Client: What chemical problem does this site pose for an antibody?

Consultant: The target, a biotin/lipoyl-containing protein from Dokdonia, presents acidic side chains, polar loops and hydrophobic patches close together. A binder has to cover the greasy parts while finding partners for the polar groups it buries. All structures and changes in binding discussed here are computed, not measured.

Client: The target sequence is: MSSPNIITFKCPPGMNADDSVTVDKLTITLNQKVKKGQLLAILSSGNYEVEITAESDGIITELLIEEDQILHRNDIMWKIKTINIAN

The starting antibody Fv is: VH: QVQLVQSGAEVKKPGASVKVSCKASGYTFTHQAIHWVRQAPGQGLEWMGTIKLLSGSTNYAQKFQGRVSMTRDTSTSTVYMELSSLRYEDTAVYYCARGRATVPSSSDKHIKSFLDYWGQGTLVTVSS VL: QSVLTQPASVSGSPGQSITISCTGTSSDVFGYNYVSWYQQHPGKAPKLMIYEFSKRPSGVSSRFSGSKSGNTASLTISGLQAEDEADYYCFSQISDVIEVFGGGTKLTVL

This is the structural model for those sequences.
Amino acid sequence: MSSPNIITFKCPPGMNADDSVTVDKLTITLNQKVKKGQLLAILSSGNYEVEITAESDGIITELLIEEDQILHRNDIMWKIKTINIAN
Amino acid sequence: QVQLVQSGAEVKKPGASVKVSCKASGYTFTHQAIHWVRQAPGQGLEWMGTIKLLSGSTNYAQKFQGRVSMTRDTSTSTVYMELSSLRYEDTAVYYCARGRATVPSSSDKHIKSFLDYWGQGTLVTVSS
Amino acid sequence: QSVLTQPASVSGSPGQSITISCTGTSSDVFGYNYVSWYQQHPGKAPKLMIYEFSKRPSGVSSRFSGSKSGNTASLTISGLQAEDEADYYCFSQISDVIEVFGGGTKLTVL
Repeated sequence: MSSPNIITFKCPPGMNADDSVTVDKLTITLNQKVKKGQLLAILSSGNYEVEITAESDGIITELLIEEDQILHRNDIMWKIKTINIAN
Repeated sequence: QVQLVQSGAEVKKPGASVKVSCKASGYTFTHQAIHWVRQAPGQGLEWMGTIKLLSGSTNYAQKFQGRVSMTRDTSTSTVYMELSSLRYEDTAVYYCARGRATVPSSSDKHIKSFLDYWGQGTLVTVSS
Repeated sequence: QSVLTQPASVSGSPGQSITISCTGTSSDVFGYNYVSWYQQHPGKAPKLMIYEFSKRPSGVSSRFSGSKSGNTASLTISGLQAEDEADYYCFSQISDVIEVFGGGTKLTVL
């Protein structure tokens, strides 16, 4: 069975044949609480800046990248444990 | 709401330079790239180049390499495009456009890119 | 001339459907690069109609649809209306730093 409340975010394919992606800005740290819509990182690929925002509330449980790092498709960037506010 | 507001029309002589401004509002300026696109009278759209606003890095179409310079001022949320050594064929409407790129909900999809908001255009006329 | 080839013009009658093609000159031009489509009325800035080959931004009529087959992207307008008379451009990235518009297609509504 999968871990239904842990989301692994992997580097998307780049916008060209070499799939390179650069981490231009990293706005999160390990164990940080994040809210849906919060900026997590800005990536650079091709002619574009790419905002990565949180899709849900959660906690950064793993952070495997740093600013200026060059990434390729499927490199794991972070993991988020999602939080559902039911109480 | 996103707006890109460009400077007014200009008339220049051959050999001169022109600098067109594009002021962005309604979003975080440095988080998206700006593309410049021109259109000569009766002609199609021609991509000129791009500036990434966080780093300031640029890429230009080969046709304009050596004559075009794109810069930004993050304190005023303004991008500039300067075209030098003007010729009669540089008479055109010059547009700035926001280059939006997004990642789908699944990280195994390619980055999606498009020009979602456009300035109103700036007519530059080159005549003697 | 352009890496992306469009017909110079197309026409249709009100209520009909029409399709505008955008064909890359090499077999892999759309392999890693998405196509977007722009509408331009005379004297106006272009407007994004379709991105990612087939997705519509908010506020664009469902009469506009897009598709891809091989190295040809297509824009289809159903239920043609007078206000659809405009120029239409496809746009794509052709290398890691170079982007290009198609030559444009003038749509006339008869």

Numbering runs sequentially along each chain. Antibody residues are marked HC (heavy chain) or LC (light chain), and unmarked residues are the target's.

In CDR-H2, HC Ser55 grazes Glu49 and HC Asn59 hydrogen-bonds to Asn47. What is the verdict on proline in place of HC Ser55 with leucine in place of HC Asn59?

Consultant: Highly detrimental, by prediction, and no reliable binding arrangement emerges. Proline may distort the loop, and leucine cannot hydrogen-bond through its side chain, but their effects cannot be separated.

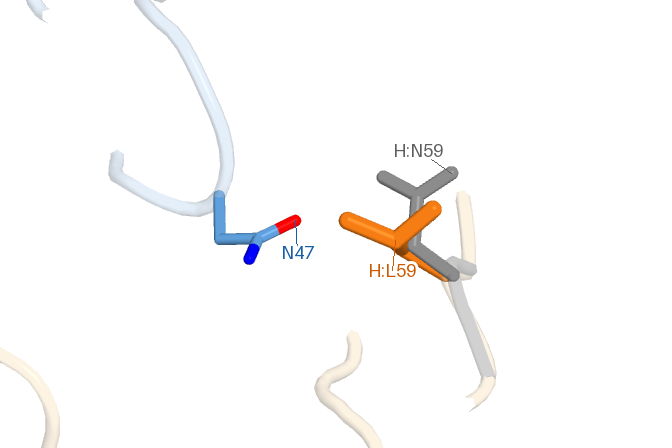
Leucine in place of HC Asn59 near Asn47, overlaid on the earlier pose, with the old side chain gray, the new orange and target residues blue. Only one of the repeated predictions is pictured each time, with dashes for its possible hydrogen bonds; the text goes by what most predictions agree on, which may be fewer bonds.

Client: Will arginine in place of HC Ser55, by itself, bind worse?

Consultant: No, better in the model, and it becomes the current lead. Arginine lies against Asp24, hydrogen-bonds to its backbone and forms a salt bridge with Asp68. A long, positive side chain probably suits this acidic patch, which serine does not reach.

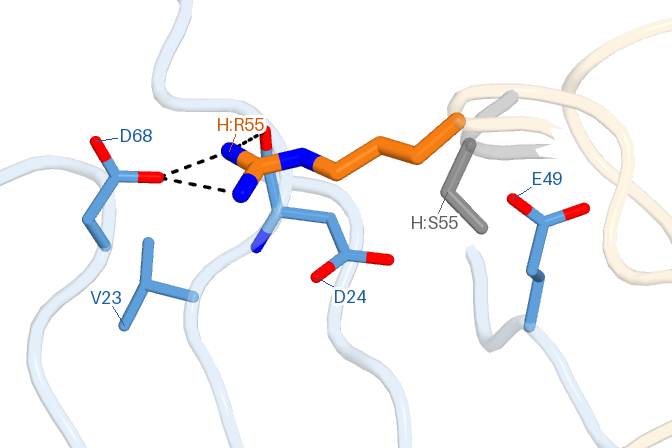
Arginine in place of HC Ser55, with Val23, Asp24, Glu49 and Asp68.

Client: HC Leu53 now makes a backbone hydrogen bond to Glu49. Does binding survive phenylalanine in place of HC Leu53 intact?

Consultant: No, it is predicted to weaken. The backbone bond persists, so the contacts offer no explanation, though the ring may be too bulky.

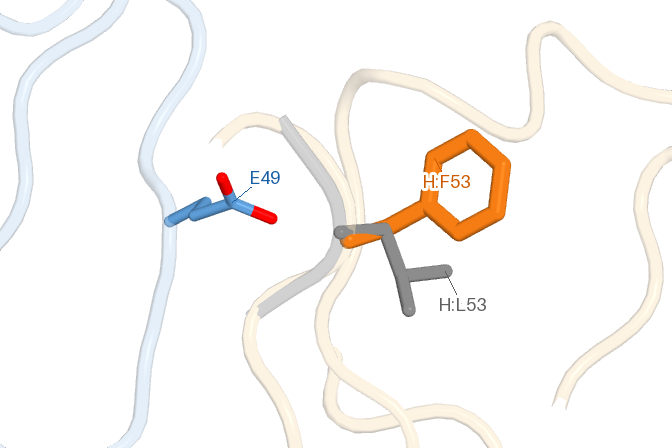
Phenylalanine in place of HC Leu53, with Glu49.

Client: In CDR-L3, LC Val97 rests on Gly46 and its backbone bonds to Asn47. Does threonine in place of LC Val97 strengthen binding?

Consultant: No, predicted binding matches the current lead. The backbone bond stays, and losing the Gly46 contact appears to cost little.

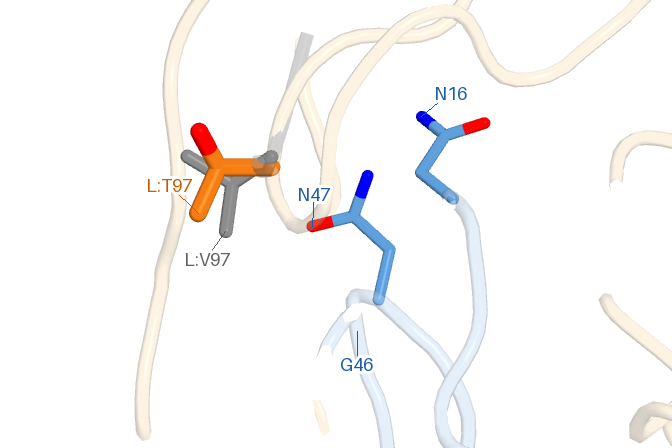
Threonine in place of LC Val97, with Asn16, Gly46 and Asn47.

Client: How does glutamine in place of HC Asn59, the partner of Asn47, alter the interaction?

Consultant: The modelled interaction is essentially unaltered. Glutamine only brushes Asn47, suggesting that this hydrogen bond is dispensable.

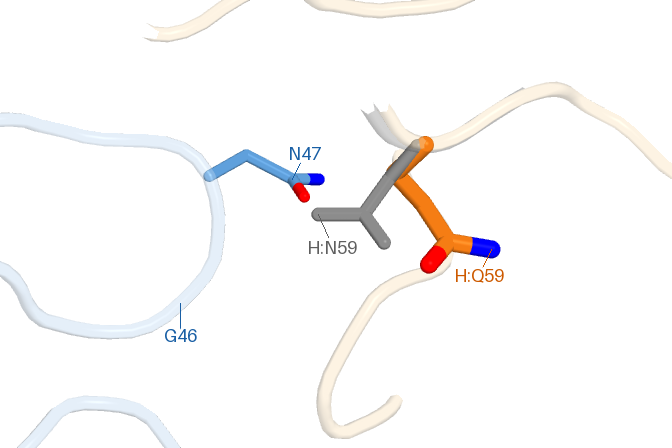
Glutamine in place of HC Asn59, with Gly46 and Asn47.

Client: LC Tyr32, in CDR-L1, has no consistent target contact. Where does tryptophan in place of LC Tyr32 stand?

Consultant: Level with the current lead, as computed. The larger ring just skims Met15, probably too lightly to matter.

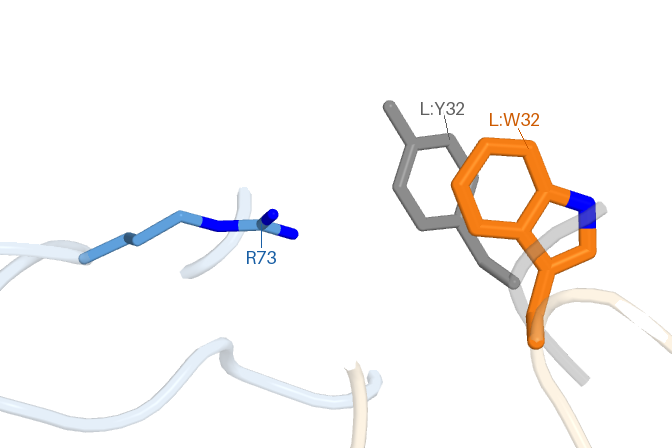
Tryptophan in place of LC Tyr32, with Arg73.

Client: HC Lys52 hydrogen-bonds to Ser44 and the Gly46 backbone and lies along Asn47, Tyr48 and Glu49. HC Gly99, in CDR-H3, grazes Tyr48. Your verdict on tyrosine in place of HC Lys52 with serine in place of HC Gly99?

Consultant: Severely detrimental in the prediction, with no dependable pose. Losing lysine's network is a plausible cause, but serine could contribute.

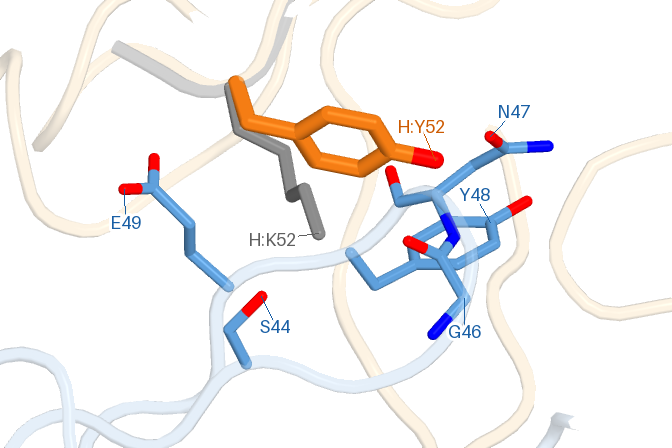
Tyrosine in place of HC Lys52, overlaid on the earlier pose, with Ser44, Gly46, Asn47, Tyr48 and Glu49.

Client: LC Asp96 touches Ala17 and bonds to its backbone. Will proline in place of LC Asp96 bind worse?

Consultant: No, it is expected to bind about equally. Proline sits against Asn16 instead, perhaps offsetting the lost bond.

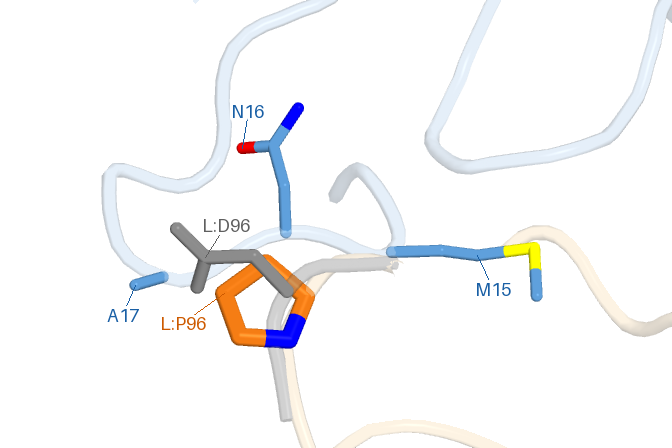
Proline in place of LC Asp96, with Met15, Asn16 and Ala17.

Client: Back to LC Val97, beside Gly46 and Asn47. Does binding survive asparagine in place of LC Val97?

Consultant: Yes, and it is predicted to improve, making this the current lead. The backbone bond to Asn47 remains, while both backbone and side chain now bond to Asn16. The amide seems to find a polar partner that valine and threonine miss.

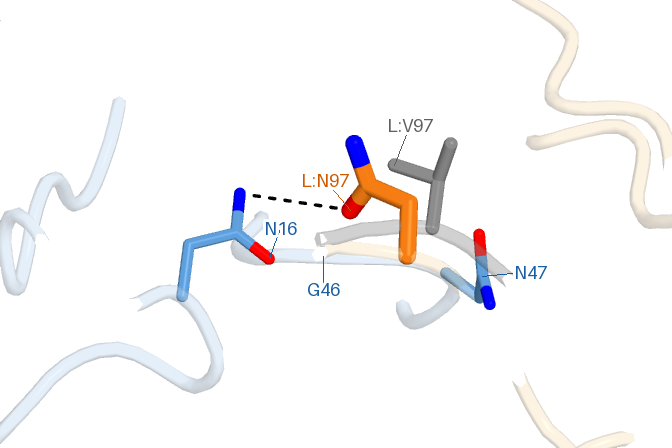
Asparagine in place of LC Val97, with Asn16, Gly46 and Asn47.

Client: HC Gly99 brushes Tyr48, and HC Ser105 touches Glu55. Does tyrosine in place of HC Gly99 with threonine in place of HC Ser105 bring stronger binding?

Consultant: No, modelled binding weakens. Tyrosine presses on Asn47 and Tyr48, HC His35 and HC Ser113 lose Tyr48, and threonine leaves Glu55. Crowding is plausible, though neither mutation is isolated.

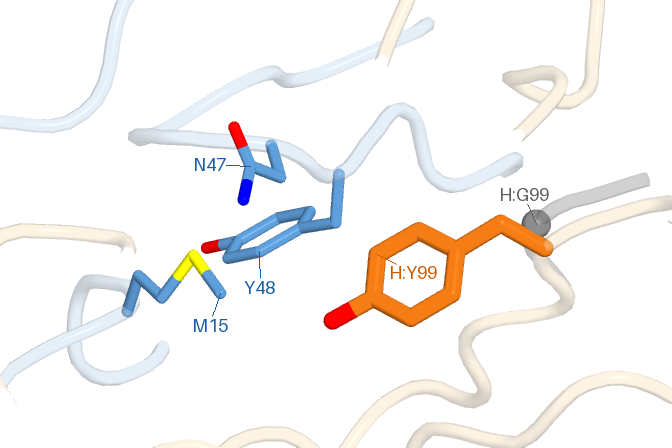
Tyrosine in place of HC Gly99, with Met15, Asn47 and Tyr48.

Client: HC His35, in CDR-H1, sits against Tyr48. What does arginine in place of HC His35 do to the interaction?

Consultant: It greatly diminishes the predicted interaction. Arginine bonds to the Asn47 backbone but gives up Tyr48, as do HC Ala101 and HC Ser113, and LC Asn97 loses a bond to Asn16. The long, charged side chain probably disrupts the pocket around Tyr48.

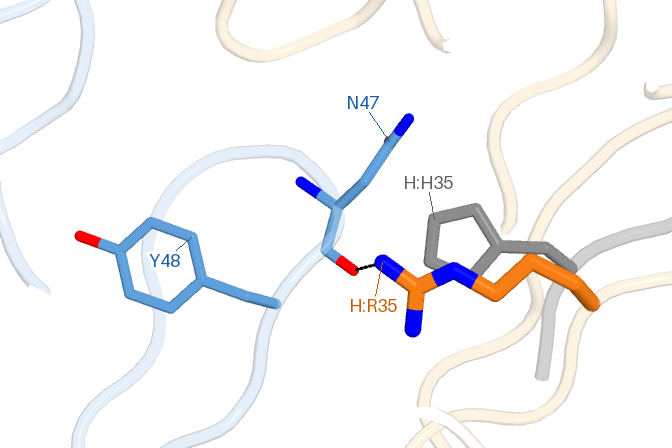
Arginine in place of HC His35, with Asn47 and Tyr48.

Client: LC Glu99 hydrogen-bonds to Asn47 and Tyr48 and touches the latter's side. Where does valine in place of LC Glu99 stand?

Consultant: Level with the current lead in the model. Valine rests on Asn47. HC His35 loses Tyr48 while HC Ala33 gains it, so rearrangement may compensate for the missing bonds.

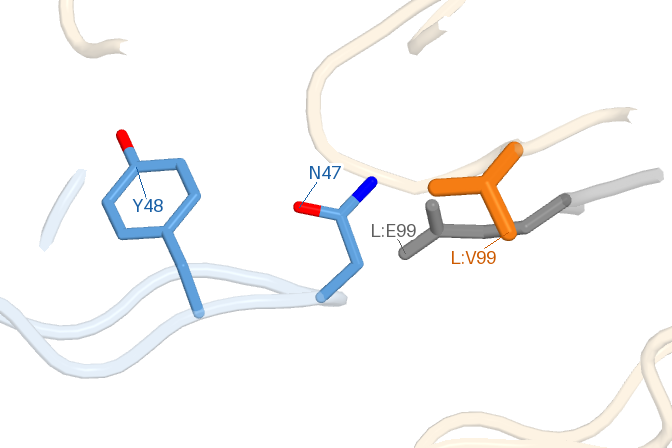
Valine in place of LC Glu99, with Asn47 and Tyr48.

Client: HC Leu53 bonds to Glu49 through its backbone, and LC Ile94 has no stable target contact. The verdict on threonine in place of HC Leu53 with alanine in place of LC Ile94?

Consultant: Predicted to be beneficial, and both mutations enter the current lead. Threonine keeps the backbone bond and adds a side-chain bond to Glu49. The HC Ala33 backbone also bonds to Glu49, and HC His31 reaches Leu39. The hydroxyl is the likelier cause, although the new alanine, still out of contact, could act indirectly.

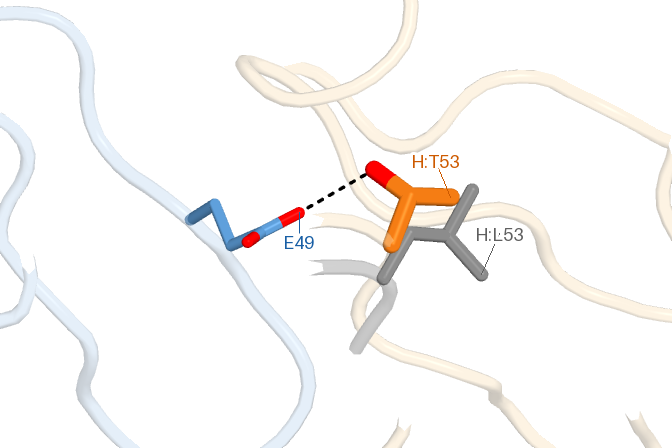
Threonine in place of HC Leu53, with Glu49.

Client: HC Gly99 still grazes Tyr48, and LC Phe30 makes no lasting target contact. Will leucine in place of HC Gly99 with valine in place of LC Phe30 bind worse?

Consultant: Yes, worse by prediction. Leucine contacts Asn47 and Tyr48, while HC His35 loses both. That suggests crowding, but valine, though clear of the target, may share the blame.

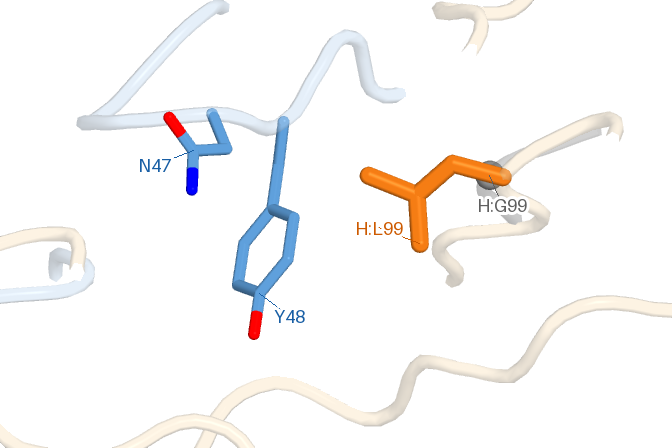
Leucine in place of HC Gly99, with Asn47 and Tyr48.

Client: HC Val103, in CDR-H3, lies on Pro12 and Ile52. Does binding survive isoleucine in place of HC Val103?

Consultant: Yes, computed binding is intact. Isoleucine also reaches Val50, so this hydrophobic patch seems to accept an extra carbon without rewarding it.

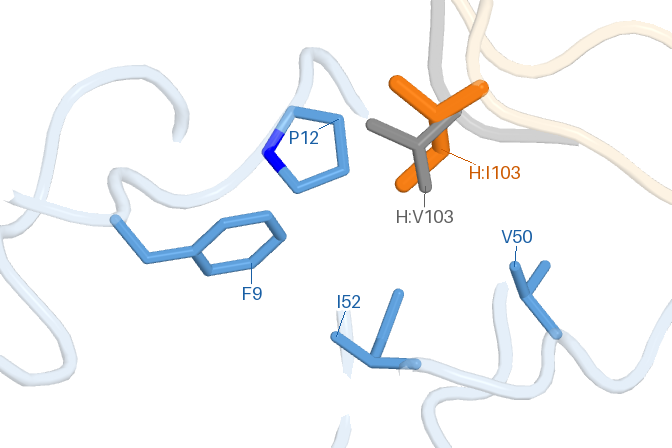
Isoleucine in place of HC Val103, with Phe9, Pro12, Val50 and Ile52.

Client: HC Thr53 holds Glu49 by backbone and side chain. Does histidine in place of HC Thr53 strengthen binding?

Consultant: No, predicted binding weakens. Only its backbone bond remains, HC Ala33 releases Glu49 and HC His31 leaves Leu39. As with phenylalanine, a ring seems to fit poorly here.

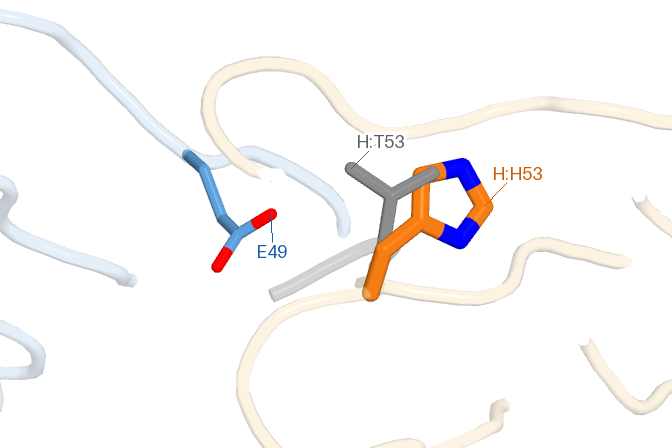
Histidine in place of HC Thr53, with Glu49.

Client: How does arginine in place of HC Gly99, at the edge of Tyr48, alter the interaction?

Consultant: The modelled interaction is diminished. Arginine only skims Met15 and Asn47, while HC His35 loses Tyr48 and HC Lys52 comes off Asn47. This single mutation supports the inference that the position has little room for a side chain.

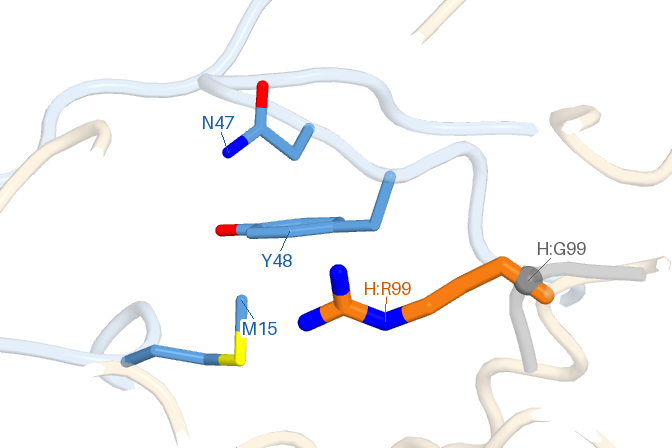
Arginine in place of HC Gly99, with Met15, Asn47 and Tyr48.

Client: HC Ile111 covers Pro12, Met15 and Val50. Where does methionine in place of HC Ile111 stand?

Consultant: Level with the current lead, as predicted. Methionine keeps those contacts and adds Val21, but HC Val103 loses Pro12, perhaps an even trade.

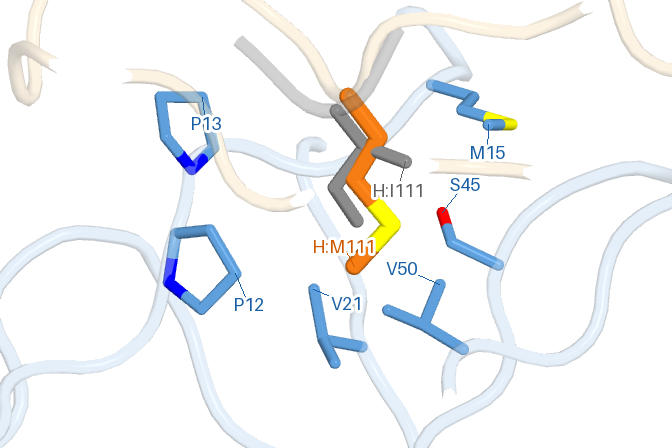
Methionine in place of HC Ile111, with Pro12, Pro13, Met15, Val21, Ser45 and Val50.

Client: Which design is best overall?

Consultant: The one with arginine in place of HC Ser55, threonine in place of HC Leu53, asparagine in place of LC Val97 and alanine in place of LC Ile94. It is predicted to bind far better than the start, with a confidently modelled interface.

Its sequence is: VH: QVQLVQSGAEVKKPGASVKVSCKASGYTFTHQAIHWVRQAPGQGLEWMGTIKTLRGSTNYAQKFQGRVSMTRDTSTSTVYMELSSLRYEDTAVYYCARGRATVPSSSDKHIKSFLDYWGQGTLVTVSS VL: QSVLTQPASVSGSPGQSITISCTGTSSDVFGYNYVSWYQQHPGKAPKLMIYEFSKRPSGVSSRFSGSKSGNTASLTISGLQAEDEADYYCFSQASDNIEVFGGGTKLTVL

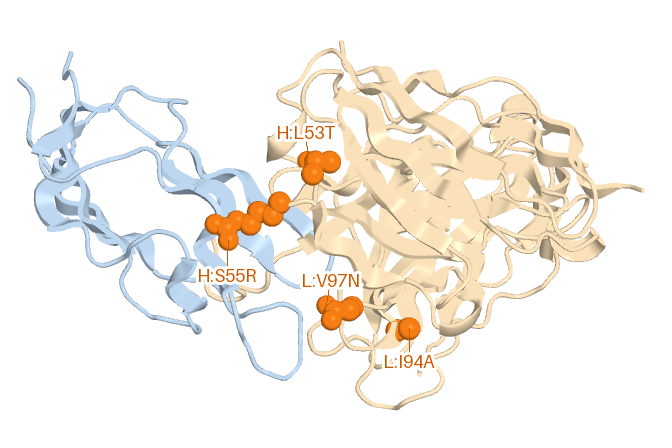
The final complex, with the target pale blue, the binder pale orange and the side chains that differ from the start as orange spheres.

Client: What does this target want from a binder?

Consultant: The predictions favor polar partners matched to the site: a long, positive side chain at HC 55 for Asp24 and Asp68, an amide at LC 97 for Asn16, and probably a small hydroxyl at HC 53 for Glu49. They favor keeping HC His35 and HC Gly99 around Tyr48 and, less certainly, HC Lys52 beside Ser44 and Gly46. Aliphatic side chains at HC 103 and HC 111 cover Pro12, Met15, Val50 and Ile52, with no predicted gain from the alternatives tried.

Avoid rings at HC 53, arginine at HC 35 and bulk at HC 99. A new contact near Asn47 or Tyr48 seems a poor trade when it displaces the residues already holding them.